# Fitting a minibinder to a Nudix hydrolase surface

How does a small protein cover a patch of greasy, aromatic side chains while also satisfying the hydrogen-bonding groups of a neighbouring strand? That is the problem posed by this site on a Nudix hydrolase domain-containing protein from Lactobacillaceae.

Target sequence: MAEKETLIDAKVLYEGPIFDIETQAVQLASGQTAKRDIVRHVPAIAVLAFQDSDHIILERQWRATIGDFILEIPAGKLDQRDINDPIHAVRRELNEELRMHTDDIHQVMGFYETVGFSDAYMHLYTAHDLQPVPEDEQLPRDVGETMDLVTVSYDEMLAMFQRGELNDQKTITAFLYWAFIRGN

The starting minibinder, 71 residues long: SLLHFSDEALESFGSKEDRDHFSALVELYEFAMNASPEDRERAIREMGERVKASGNPPLQFLFDVIAGQFS

The predicted pose of the binder on its target:
């Protein structure tokens, strides 16, 4: 039977703009003490952004964590501007990354990205009926941030999945949801 | 369950059973990516039997997509 652990002490080892690292001493049900290293992360949103019923927009960008480029659905971290409102973050990221806006935003699911050591939580949305953002309403992008936008059809996405070319977990999860909803 | 579906998304599944099967398929994919060939083959076979018994064509399609990546 799974058993709860009791927090004894927690110490912050690193404080950063998007996460902290802390170490905990915990007491096991056995009475023994153990150490838990934890990443405390701000929540994030990701968007299955439909250009039309058969096409979505992906981003290809460099990821320092893997030292390589990867294809991802649009995503971004919540920050102070969003006031813990994931839909506000979705609208902001659609503007910043895609220069699009829409009122047709629907929550699909949420999940912990890698709960074994991080509390990072991902809110997945769909967005339909994307319209260009007027130039005077475009939000500034981070300096030096680069990405390529890639529009793909469902069949192209399926083919990429079958070839093992989708390797980002939120993107794979979103694709599997899309595949299920299409029913084919 | 690893996935926390919104009320809106639950309507897309048609039933609680369909939602549970979708979640199980996502978990199968995650397991299979990191499992030994023998454990992966066993998990895929067992899930295939479960999905077939459900008689749900969208679930069968999704299972075939996932299983095909590991064949």

All structures and outcomes here are computed predictions, untested by experiment. Each variant is compared with the baseline, the best design so far. Residues numbered above 100 belong to the target, and the others named here belong to the binder.

## The helical face and the N-terminal loop

What happens with L59A, which trims a binder leucine resting against target Phe180?

Prediction: Binding is improved in the model, and L59A joins the baseline. Ala59 only grazes Phe180, but binder Asp18 now meets that ring, among other shifts. The smaller side chain may let its neighbours settle around the target.

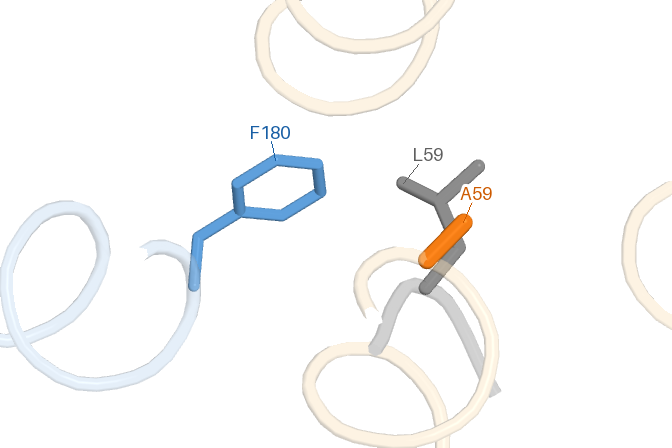
L59A beside target Phe180, with the old side chain gray, the new one orange and the target's residues blue. In every panel, a dashed line is a polar contact in that particular model; the description keeps to bonds found in a majority of the models.

Can methionine stand in for the binder's loop phenylalanine, which lies against target Met109, in F5M?

Prediction: The variant comes out behind. Met5 merely brushes Val108 and Met109, and binder His4 loses its hydrogen bond to Tyr121. A flexible chain probably supports the loop less well than a ring.

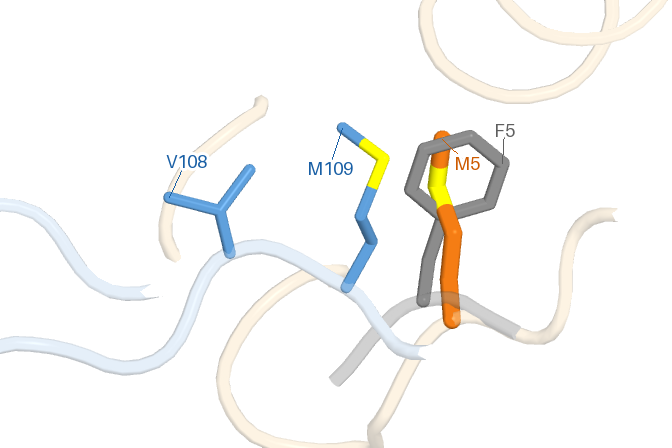
F5M with target Val108 and Met109.

What about P58L, replacing a helix 4 proline that touches target Phe180, Gly183 and Asn184?

Prediction: Expected affinity is greatly reduced. Leu58 keeps Phe180 and Gly183 but loses Asn184. Proline's compact, rigid ring may fit better where the target helix ends.

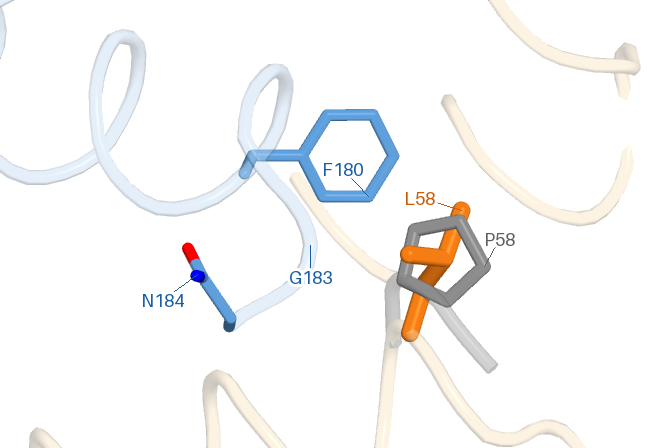
P58L with target Phe180, Gly183 and Asn184.

Binder Tyr29, in helix 2, spans target Phe161, Ile172 and Leu176. How does Y29I fare?

Prediction: It falls far behind. Of these partners, isoleucine retains only Phe161, so it seems too short to cover this hydrophobic patch.

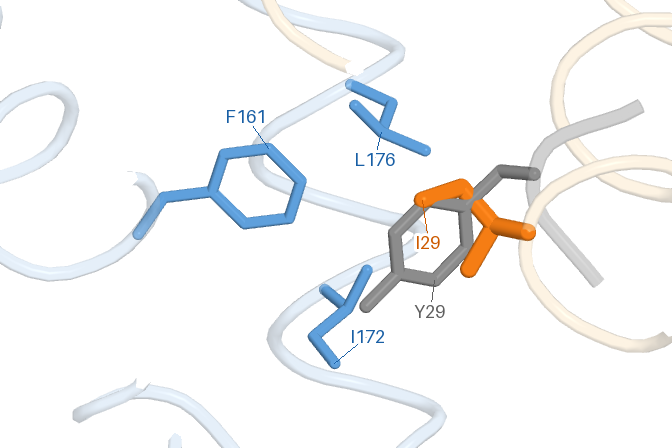
Y29I with target Phe161, Ile172 and Leu176.

What does A59I do at the alanine that skims target Phe180?

Prediction: The change is expected to reduce affinity. Ile59 makes fuller contact with Phe180, while Asp18 loses its own. Alanine outranks both leucine and isoleucine, suggesting that bulk here interferes with the surrounding fit.

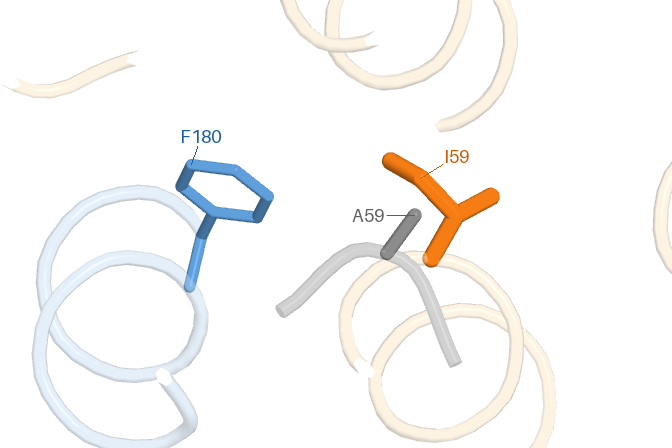
A59I beside target Phe180.

## Helix 1 and the loop before it

Binder Ser12 makes glancing contact with target Tyr177 and Ile181. What follows from S12R?

Prediction: Modelled binding is sharply reduced, although Arg12 reaches His106 and hydrogen-bonds to Thr126. The contacts do not explain this result.

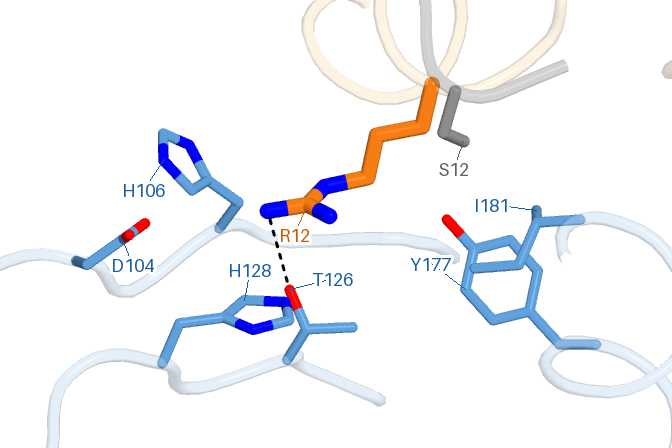
S12R with target His106, Thr126, Tyr177, Ile181 and nearby residues.

Next door, binder Phe13 nestles against target Tyr177 and Phe180. Does F13M make a difference?

Prediction: It is predicted to impair binding severely. Met13 touches the same partners, so the cost may lie in losing a flat ring's fit against other aromatics.

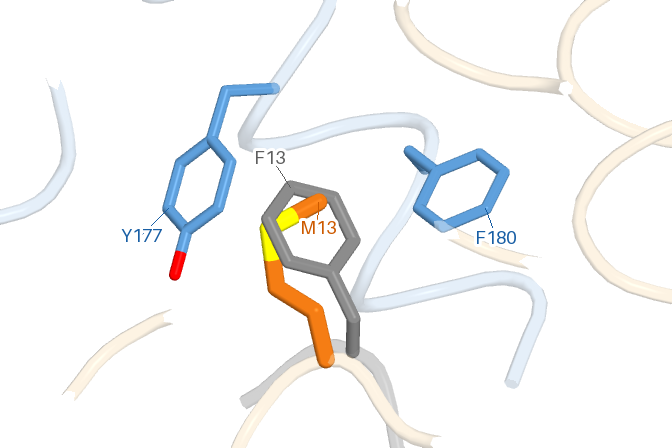
F13M with target Tyr177 and Phe180.

Back in the loop, what if F5S puts a small polar group where phenylalanine meets target Met109?

Prediction: Computed binding is much reduced. Ser5 has no lasting target contact, and the hydrogen bonds from His4 to Tyr121 and from Glu30 to Gln169 disappear. Removing the ring appears to disturb more than its own site.

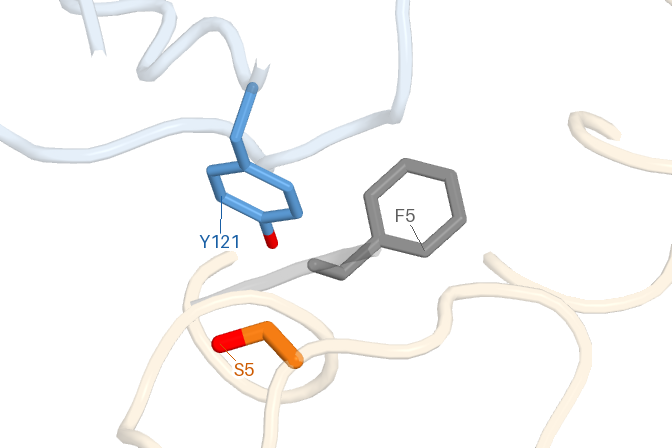
F5S with target Tyr121, the old binder overlaid on the new pose.

How does F5E, with a longer, negatively charged side chain, compare with that same ring against Met109?

Prediction: This variant trails the baseline by a wide margin. Glu5 finds no steady partner, Leu3 leaves target Phe111, and His4 again loses its bond to Tyr121. A carboxylate is probably a poor match for this greasy spot.

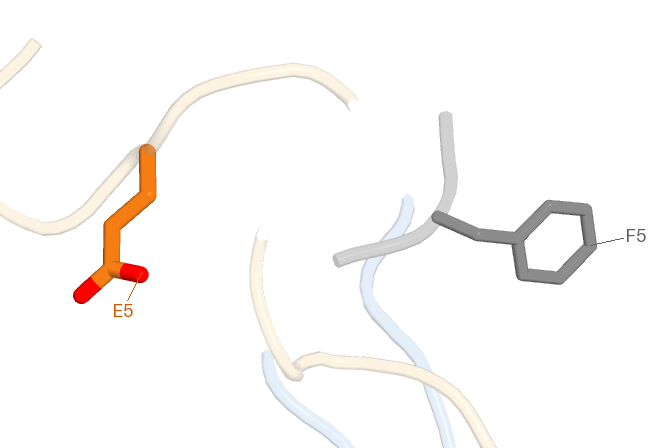
F5E, with the old binder overlaid on the new pose.

And F5D, which swaps the ring on Met109 for the shorter acid?

Prediction: Affinity is expected to drop steeply. Asp5 makes no stable target contact, and Leu3 and His4 lose packing against target aromatics. Together, the variants at position 5 suggest that a large hydrophobic ring anchors the loop.

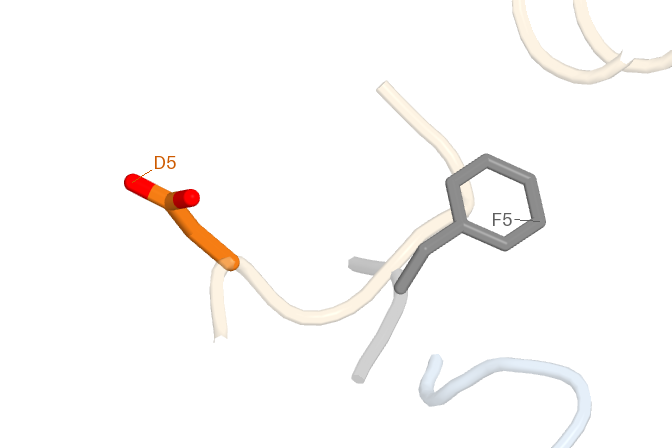
F5D, with the old binder overlaid on the new pose.

## The hydrophobic centre and the strand edge

Binder Leu62 sits against target Leu176 and Phe180. What does an aromatic ring do there, in L62Y?

Prediction: The variant comes out far behind, and it cannot be placed reliably on the target. Tyrosine may be too bulky or too polar, though there are no dependable contacts to confirm either.

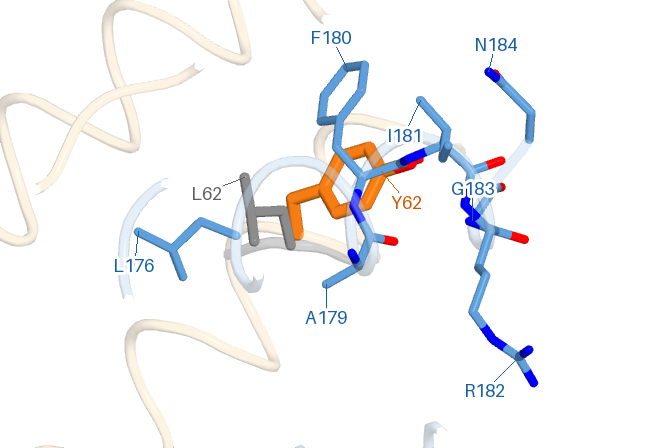
L62Y laid onto the baseline's pose, near target Leu176 and Ala179 through Asn184.

Binder His4 pairs its backbone with target Gly110, touches Tyr112 and Tyr121, and hydrogen-bonds to the latter. What is the effect of H4W?

Prediction: Binding is reduced in the model. Trp4 keeps the backbone bond but lies against Gln107, leaving both tyrosines. Histidine's smaller, polar ring likely suits them better.

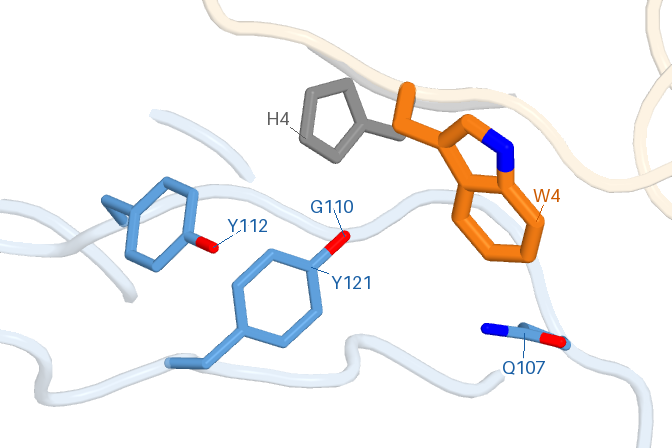
H4W with target Gln107, Gly110, Tyr112 and Tyr121.

How does the design respond to V26A, shortening a helix 2 valine in light contact with target Leu176?

Prediction: Expected binding is strongly impaired, and the binder's position becomes uncertain. So faint a contact hardly explains this. Val26 might instead support the binder's own packing.

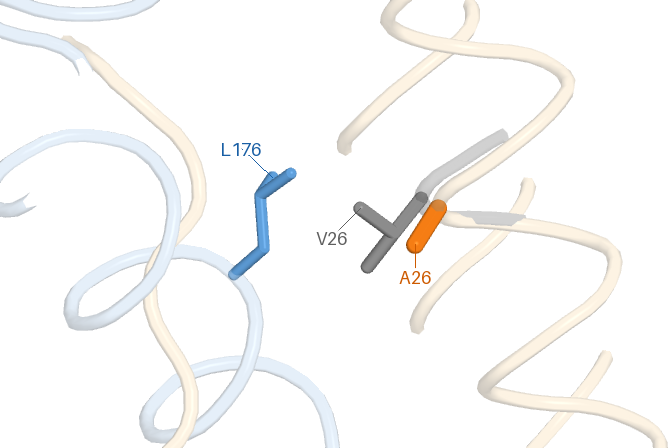
V26A laid onto the baseline's pose, beside target Leu176.

## In and around helix 4

Binder Asn56, in a loop, just reaches target Phe180. What comes of N56F?

Prediction: It lands far behind, even though Phe56 now rests on Phe180. The contacts offer no explanation, but asparagine often supports turn shapes that phenylalanine adopts less readily.

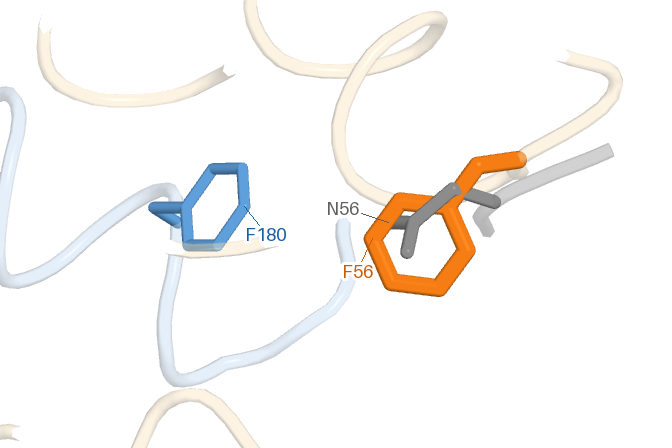
N56F beside target Phe180.

Binder Gln69 leans on target Phe161. How does the longer, positively charged side chain of Q69R fare?

Prediction: The change is expected to enhance affinity, and it joins L59A in the baseline. Arg69 keeps the Phe161 contact, hydrogen-bonds to that residue's backbone and reaches Gln162. Elsewhere, Ser12 settles against Tyr177. Arginine's length and hydrogen-bond donors plausibly suit a backbone carbonyl at this edge.

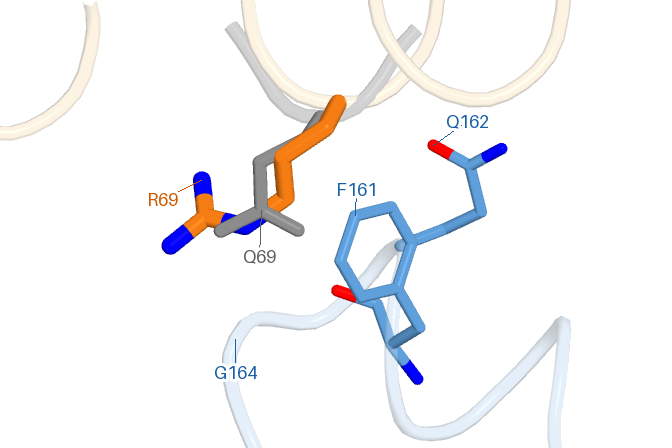
Q69R with target Phe161, Gln162 and Gly164.

What happens when I66Y enlarges a binder isoleucine that only brushes target Leu176?

Prediction: Modelled binding is greatly reduced. Tyr66 merely grazes Phe161. Despite some gains elsewhere, Ser12 loses its hold on Tyr177 and His4 leaves Tyr112. The ring may shift the binder while adding little contact itself.

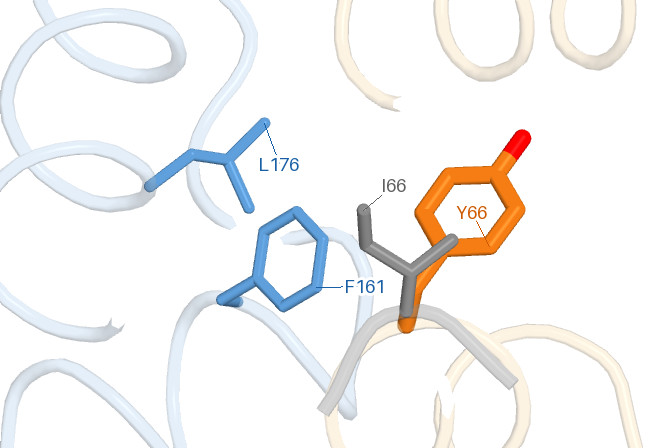
I66Y with target Phe161 and Leu176.

## The whole interface

The best design carries L59A/Q69R. It comes out far ahead of the start in the prediction, with a confidently modelled interface.

Final sequence: SLLHFSDEALESFGSKEDRDHFSALVELYEFAMNASPEDRERAIREMGERVKASGNPPAQFLFDVIAGRFS

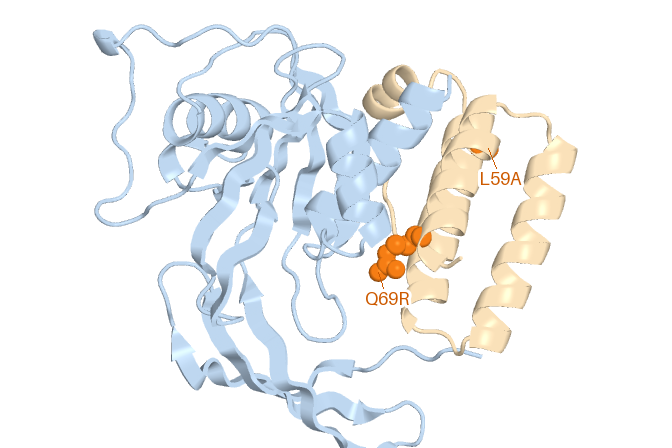
The final complex, with the target pale blue, the binder pale orange and the side chains changed by L59A/Q69R as orange spheres.

Along the target's strands, the predictions favor a binder loop with histidine at position 4, bonding to Gly110 and Tyr121, and phenylalanine at 5, covering Met109. On the helical face, they favor aromatic rings at 13, against Tyr177 and Phe180, and at 29, across Phe161, Ile172 and Leu176. Binder Phe22, Phe61 and Val65 also cover this face, though none was varied.

Around target Phe180, the preferred fit comes from proline at 58, a small alanine at 59 and leucine at 62. At the edge, arginine at 69 supplies a long hydrogen-bond donor for the backbone of Phe161.

The predictions argue against small polar or acidic residues at 5, giving up the rings at 5, 13 or 29, and trimming Val26. They also disfavor the bulkier replacements tried at 4, 12, 56, 58, 59, 62 and 66, even where those make new contacts.